Substitutions in a minibinder against a Pseudomonadales DNA-binding response regulator

The target is a DNA-binding response regulator from Pseudomonadales, possibly a single domain of it.

Target sequence: MFFRHFLGEHSQVQLCVAAFGGKCQRTDLWLLDAGQCEPQALAEFIEQHDDGAPFALVNITPAQAEWLVDRHPTIRGVFYSQATREQLLSGIMALIEGGDWLPRALMERMLAELRRARQQAESKTELTLREREILSLAGKGLSNAEIAAQLCLSPHTIKSHIHNLLRKLGASNRAEAAFLLRDRLDWSESCRA

Starting minibinder sequence: GPAKITLVYNKEAILREALKHDFKTKKQLENWIKMMLGGLFNVSIPPDFLDSLWADYQAKKAQ

A model of the two together, with the target as the first chain:
């Protein structure tokens, strides 16, 4: 009665057991027991079964998990050997529903790496202050020599900066680049705001 | 249909734990595996896996 509902059958979940190197059928979640396994053997299994189903690692050390997760984004679960039965069940259910189950330290490391990568990508695609100055003057119709004179730089230096800003903007020529920048109709008004 | 989870084990690790027990039949080995993994899930053990493990168990016990 109540205890039957509370003890809840997990009839919506079927657990199949397999050995490494054995025949494997289609699955919704791979649960890999990393005990007594080399990380390279786990990596090889993951690569051979890259069919869209997520992986979770069980009985793995933090160092091995870090190494594998860095290399395999399809690993969405990690359970260290001290994980309780309740943690394992909750984590498995979360993974089936499309979530992640990663230890806090590992998740924080992954987030820090993501933030650094995003910041680095933005830095590579952003115009420098000097590049913005040059492009603004080019948009006003100044020649490279006129821009060089105004900024106290050589014309060769201006040509180099224009080459770099064209690459960053994905523009074919300076007129196109100036058009992409001119989304500010009133520079003085924008600076006052 | 039910969500299918495939638990992939190192067979030698399972065999080492099984050798701590005195199984007289393959059914006893199967029930022990289900007890270790069960209670929370409906467990399916492929016949090929079980047959291979039982043969290895018997060979090791005979030594």
């Amino acid at each position: 009665m109540f205890f039957r509902h509370f003890l809840g059958e997990h009839s919506q979940v079927q657990l199949c057991v397999a050995a490494f190197g054995g025949k494997c059928q289609r699955t919704d979640l791979w649960l890999l027991d990393a005990g007594q396994c080399e990380p390279q053997a786990l990596a090889e299994f993951i690569e051979q079964h890259d069919d869209g189903a997520p992986f979770a690692l069980v009985n793995i050390t933090p160092a091995q998990a870090e190494w594998l997760v860095d290399r395999h984004p399809t690993i969405r679960g990690v359970f260290y050997s001290q994980a309780t039965r309740e943690q394992l069940l909750s984590g498995i259910m979360a993974l089936i529903e499309g979530g992640d189950w990663l230890p806090r330290a590992l998740m924080e490391r992954m987030l820090a790496e993501l933030r650094r990568a995003r910041q680095q990508a933005e830095s590579k695609t952003e115009l420098t202050l000097r590049e913005r100055e040059i492009l603004s003057l080019a948009g006003k119709g100044l020649s490279n020599a006129e821009i060089a004179a105004q900024l106290c730089l050589s014309p060769h230096t201006i040509k180099s900066h224009i080459h770099n800003l064209l690459r960053k903007l994905g523009a074919s020529n300076r007129a196109e680049a100036a058009f992409l920048l001119r989304d500010r109709l009133d520079w003085s008004e924008s600076c006052r705001a | 249909g039910p969500a299918k989870i495939t638990l992939v084990y190192n067979k030698e690790a399972i065999l080492r734990e099984a050798l701590k027990h005195d199984f007289k039949t393959k059914k006893q080995l199967e029930n022990w595996i289900k007890m270790m993994l069960g209670g929370l899930f409906n467990v399916s053990i492929p016949p090929d896996f079980l047959d291979s493990l039982w043969a290895d168990y018997q060979a090791k016990k005979a030594q």

All structures and binding effects described here are computed, not measured.

Design 1. The starting binder serves as the first template and receives Lys4Arg and Pro46Ala. Lys4, in the binder's first strand, hydrogen-bonds through its backbone to target Thr27, Asp28 and Leu29, while Pro46, in a loop, rests against target Cys16. According to the prediction, the pair leaves the binder about as good at holding the target, and the template is unchanged. Arg4 hydrogen-bonds to target Gln14 and Gln25 and lies against Arg26. Ala46 makes a backbone hydrogen bond to target Val17 and touches Ala18. However, backbone bonds from binder positions 4 and 6 to target Thr27 disappear, as does that from binder Tyr9 to target Phe20. Gains and losses may cancel, but this design cannot separate the two substitutions.

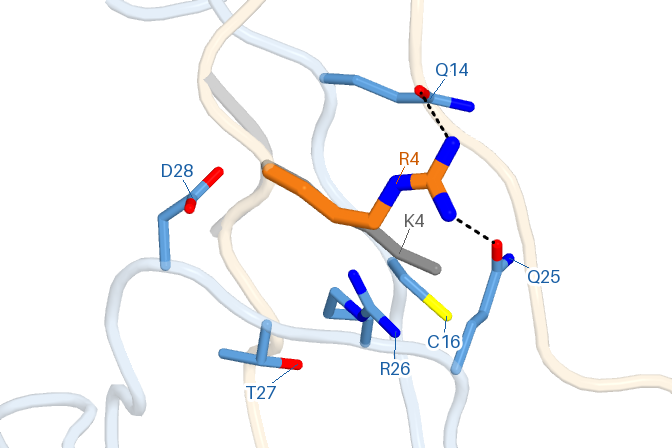
Lys4Arg beside target Gln14, Gln25, Arg26, Thr27 and Asp28, with the old side chain in gray, the new one in orange and target residues in blue. Throughout, dashed lines are the polar contacts of just the one model drawn; some don't hold up in repeat predictions, and the text doesn't count them.

Design 2. Tyr9Val replaces a first-strand residue whose backbone pairs with target Ala18 and Phe20 and whose side chain leans on Asp33. The predicted effect on binding is a large gain, and this design becomes the template. Val9 keeps the backbone pairing and gives up the Asp33 contact, so added contacts do not explain the result. Valine, branched at its beta carbon, favors an extended backbone and may steady the strand. Removing a bulky ring beside Asp33 may also help.

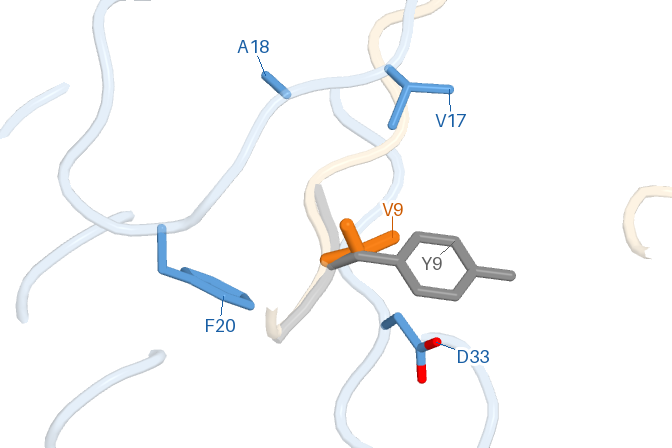
Tyr9Val among target Val17, Ala18, Phe20 and Asp33.

Design 3. Lys4Arg is now made alone, at the lysine whose backbone bonds to target Thr27, Asp28 and Leu29. The computed verdict is roughly neutral for binding, and lysine stays. Arg4 preserves those bonds but brings its positive charge near target Arg26, and binder Thr6 no longer nestles against target Thr27. The position appears to work mainly through its backbone, which either basic residue can supply.

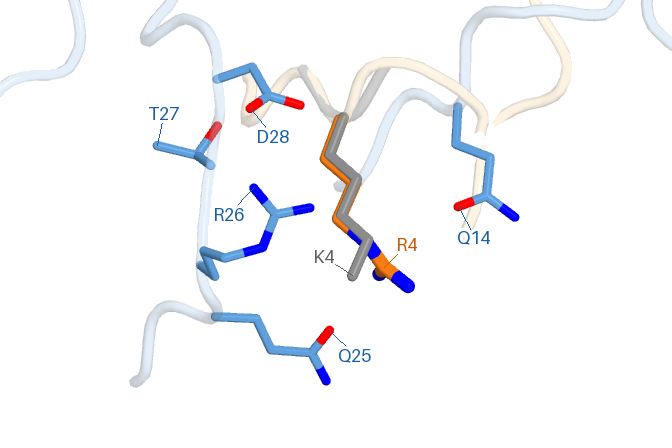
Lys4Arg near target Gln14, Gln25, Arg26, Thr27 and Asp28.

Design 4. Val8Thr alters a first-strand residue that sits among target Phe20, Trp30, Leu32 and Phe45, its backbone paired with Leu31 and Asp33. The variant is predicted to bind less strongly than the template and is set aside. Thr8 retains the pairing and most of the packing but loses contact with Trp30. Threonine has nearly the shape of valine, with a hydroxyl in place of a methyl, so the likely cost is placing a polar group in a hydrophobic pocket.

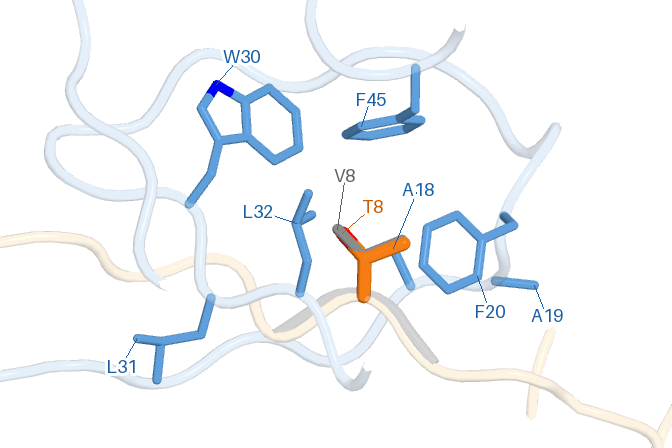
Val8Thr with target Phe20, Trp30, Leu32, Phe45 and their neighbors.

Design 5. Ser44Pro falls in the binder's second strand, where the serine backbone hydrogen-bonds to target Leu15 and Val17. According to the prediction, it makes the binder worse at holding the target, so serine stays. Pro44 has no lasting contact with the target. Nearby, binder Asn42 loses its backbone bond to target Leu15, and binder Phe41 parts from target Val13 and Leu89. Proline lacks an amide hydrogen and restricts the backbone, which probably breaks the strand pairing and unsettles the preceding loop.

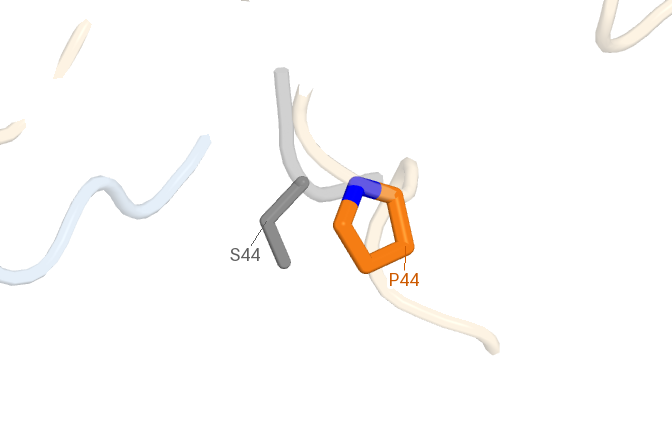
Ser44Pro, with the old binder laid onto the new pose and no target residue near enough to draw.

Design 6. Ser44Glu puts a charged side chain on the same residue, which pairs with target Leu15 and Val17. The computed binding call is essentially no change, and the template stands. Glu44 keeps the backbone pairing and adds a hydrogen bond to target Gln14, while binder Lys11 comes to touch target Ala19. A polar bond of this kind must compete with water, which may be why it brings no clear benefit.

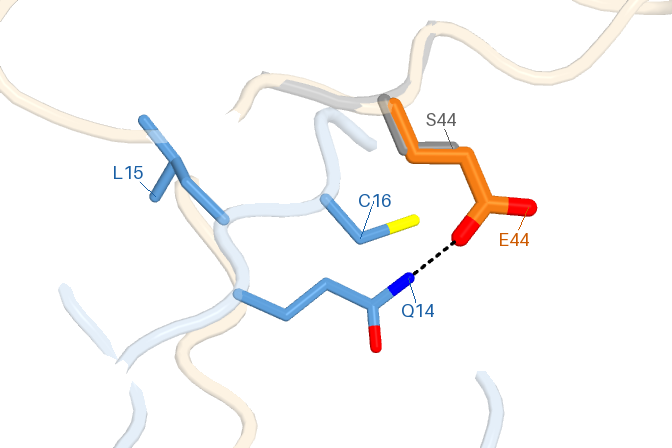
Ser44Glu alongside target Gln14, Leu15 and Cys16.

Design 7. Val8Leu enlarges the side chain lodged among target Phe20, Trp30, Leu32 and Phe45. The modelled verdict is destabilizing for binding, and valine is retained. Leu8 keeps these partners and the backbone pairing, and also reaches target Ala18, while binder Val9 gains contact with target Val17. The contacts alone therefore do not explain the loss. Leucine may crowd the pocket or suit the strand less well. Taken with Val8Thr, this suggests that the site prefers a side chain both nonpolar and compact.

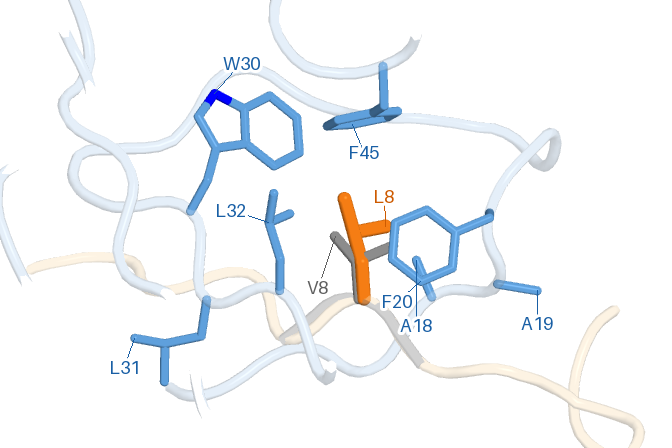
Val8Leu amid target Ala18, Phe20, Trp30, Leu32 and Phe45.

Design 8. Ser44Met places a long, nonpolar side chain where the serine backbone meets target Leu15 and Val17. The variant is expected to bind about as strongly as the template and is not carried forward. Met44 preserves the pairing and lies against target Cys16. Since serine, glutamate and methionine fare alike and proline fares worse, position 44 seems to need a backbone able to pair more than any particular side chain.

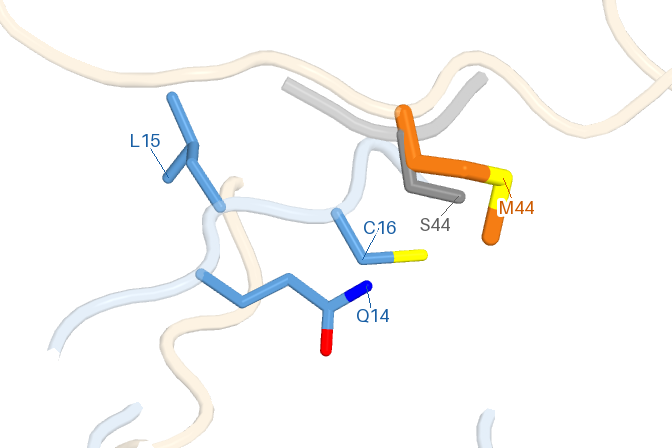
Ser44Met alongside target Gln14, Leu15 and Cys16.

Design 9. Phe41Lys replaces a loop aromatic that touches target Val13, Leu15, Leu89 and Ile92. According to the prediction, the binder holds the target about as well as before, and the template keeps phenylalanine. Lys41 finds no stable partner, but binder Leu7 and Leu37 now meet target Phe3, and binder Asn42 hydrogen-bonds to the backbone of target His10. These contacts may compensate, or the ring may contribute less than its hydrophobic surroundings suggest.

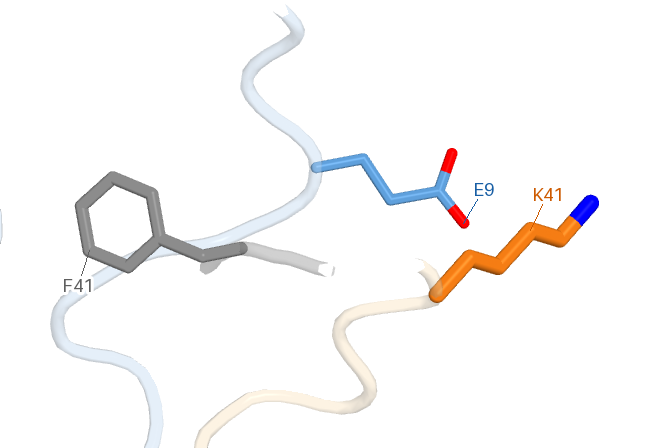
Phe41Lys near target Glu9, with the old binder superimposed on the new pose.

Design 10. Ala3Tyr lies at the start of the first strand, where alanine pairs with the backbone of target Gln12 and Gln14 and touches Ile96. The predicted binding call is no appreciable change, so alanine stays. Tyr3 keeps those contacts, spreads over target Asp28 and Leu29, and hydrogen-bonds to the Asp28 backbone. Binder Pro2 gains contact with target Gln14, but binder Ile5 loses target Ile96. The ring is apparently accommodated, perhaps at the price of a neighbor's packing.

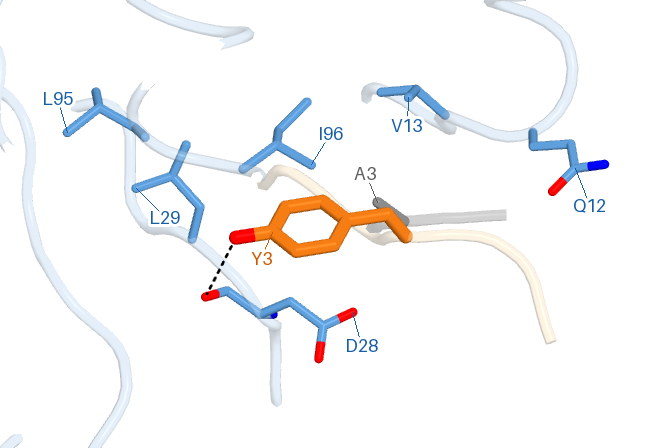
Ala3Tyr with target Gln12, Val13, Asp28, Leu29, Leu95 and Ile96.

Design 11. Val9Arg changes a residue that engages the target through backbone bonds to Ala18 and Phe20. The computed verdict is destabilizing for binding, and valine remains. Arg9 keeps those bonds, lies against target Asp33 and forms a salt bridge with it. Both tyrosine and arginine reach Asp33, yet both rank below valine. A compact, strand-favoring residue is probably worth more here than a charge pair that requires a long side chain to shed water and give up its mobility.

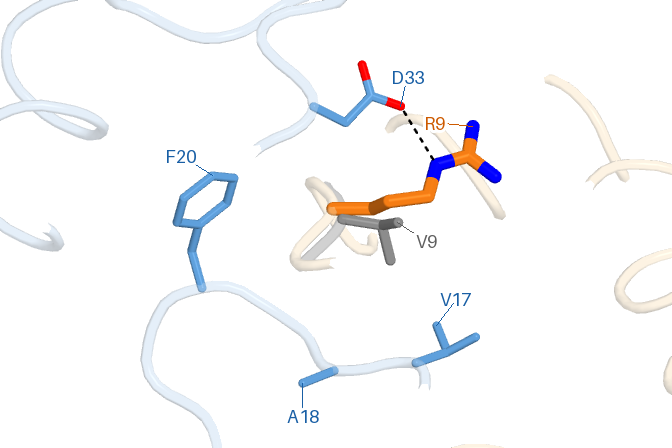
Val9Arg among target Val17, Ala18, Phe20 and Asp33.

Design 12. Ile14Val and Leu37Ala shorten two side chains together. Ile14, in the binder's first helix, has no persistent target contact, and Leu37, in the second helix, only grazes target Leu15 and Val17. The variant is predicted to bind more strongly than the template and takes its place. Val14 rests against target Phe2, while Ala37 lightly brushes Phe2, Phe3, Leu15 and Val17. Binder Pro2 and Val9 gain contact with target Gln14 and Val17, respectively, and binder Phe41 leaves target Leu89 and Ile92. The smaller residues may make room for the target's N-terminal segment, although neither substitution can be credited alone.

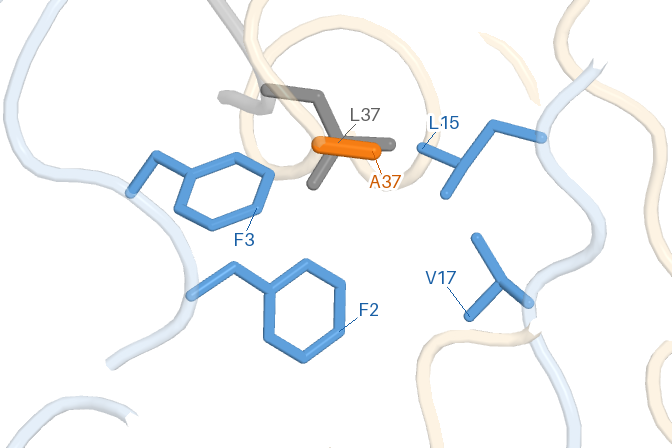
Leu37Ala facing target Phe2, Phe3, Leu15 and Val17.

Design 13. Ala37Val adds bulk where alanine skims target Phe2, Phe3, Leu15 and Val17. According to the prediction, it weakens the binder's hold on the target, and alanine is kept. Val37 still brushes Leu15 and Val17 but no longer the phenylalanines. Binder Val9 loses target Val17, while binder Val8 gains target Ala19. Like leucine, valine may leave too little room for the target's N-terminus, and its beta branching also suits a helix less well than alanine's methyl group does.

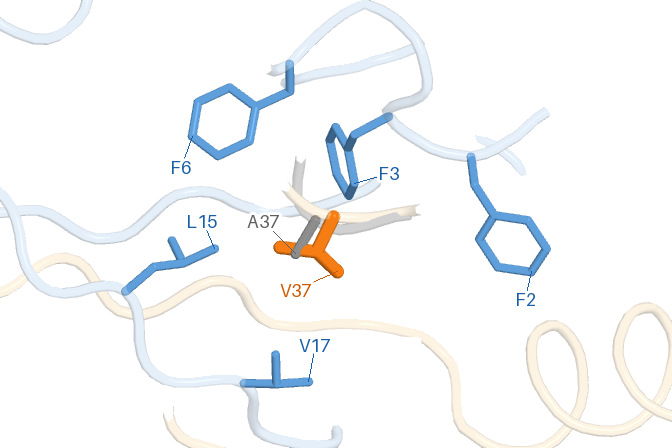
Ala37Val facing target Phe2, Phe3, Phe6, Leu15 and Val17.

Design 14. Phe41Ser removes the loop aromatic, which in this template lies against target His10 and Ser11. The modelled binding call is little or no change, and the template stands. Ser41 makes no sustained contact with the target, and no new contacts appear elsewhere. Together with Phe41Lys, this suggests that the ring is dispensable, as its change of partners between templates also implies.

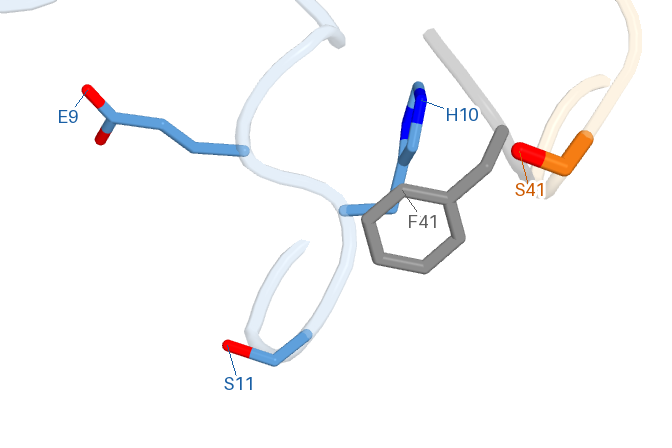
Phe41Ser near target Glu9, His10 and Ser11.

Design 15. Pro46Ala is made alone, in the loop after the second strand, where proline touches target Cys16. The predicted verdict is stabilizing for binding, and the substitution is carried forward. Ala46 forms a backbone hydrogen bond to target Val17 and sits against Ala18. Binder Asp48 bonds to the backbone of target Lys23, binder Val8 gains target Ala19, and binder Phe41 loses target His10. Alanine supplies the amide hydrogen that proline lacks, probably extending the strand pairing. The same Val17 bond brings no net gain in design 1, so its value may depend on the template or be masked there by Lys4Arg.

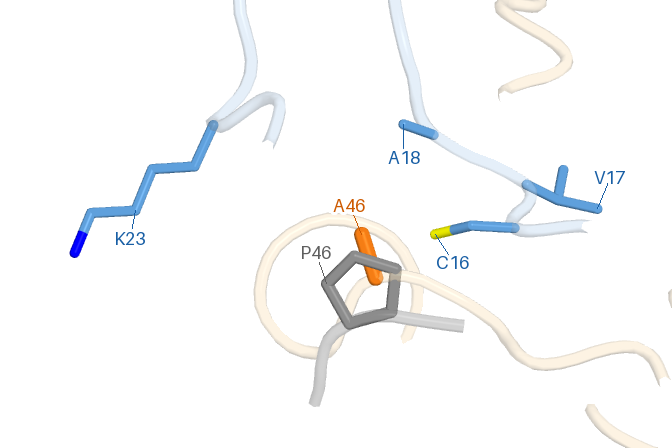
Pro46Ala beside target Cys16, Val17, Ala18 and Lys23.

Design 15 ranks best overall. It carries Tyr9Val, Ile14Val, Leu37Ala and Pro46Ala, its interface is modelled with confidence, and its predicted binding is far better than that of the starting binder.

Final minibinder sequence: GPAKITLVVNKEAVLREALKHDFKTKKQLENWIKMMAGGLFNVSIAPDFLDSLWADYQAKKAQ

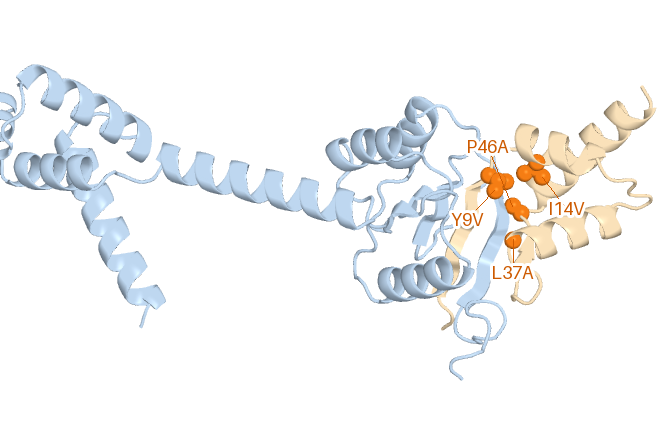
The whole final complex, with the target in pale blue, the binder in pale orange and the side chains that differ from the start as orange spheres.

The predictions favor a binder that holds this target through backbone pairing. Binder residues 3 to 9 run between target segments Gln12 to Phe20 and Thr27 to Asp33, while binder residues 42, 44 and 46 pair with target Leu15 and Val17. Along the first strand, the hydrophobic Ile5 and Leu7 meet target Leu31, and Thr6 hydrogen-bonds to target Thr27, though alternatives at these positions are untested.

Among the side chains tried, the predictions favor compact, nonpolar valine at binder positions 8 and 9, alanine at 37 in company with valine at 14, and alanine at 46. Positions 3, 4 and 41 tolerate the replacements examined, as does 44 provided its backbone can pair. They disfavor a polar or larger residue at 8, a long or bulky one at 9, valine at 37, and proline at 44 or 46. Extra side-chain contacts, even a salt bridge, do not by themselves ensure stronger predicted binding.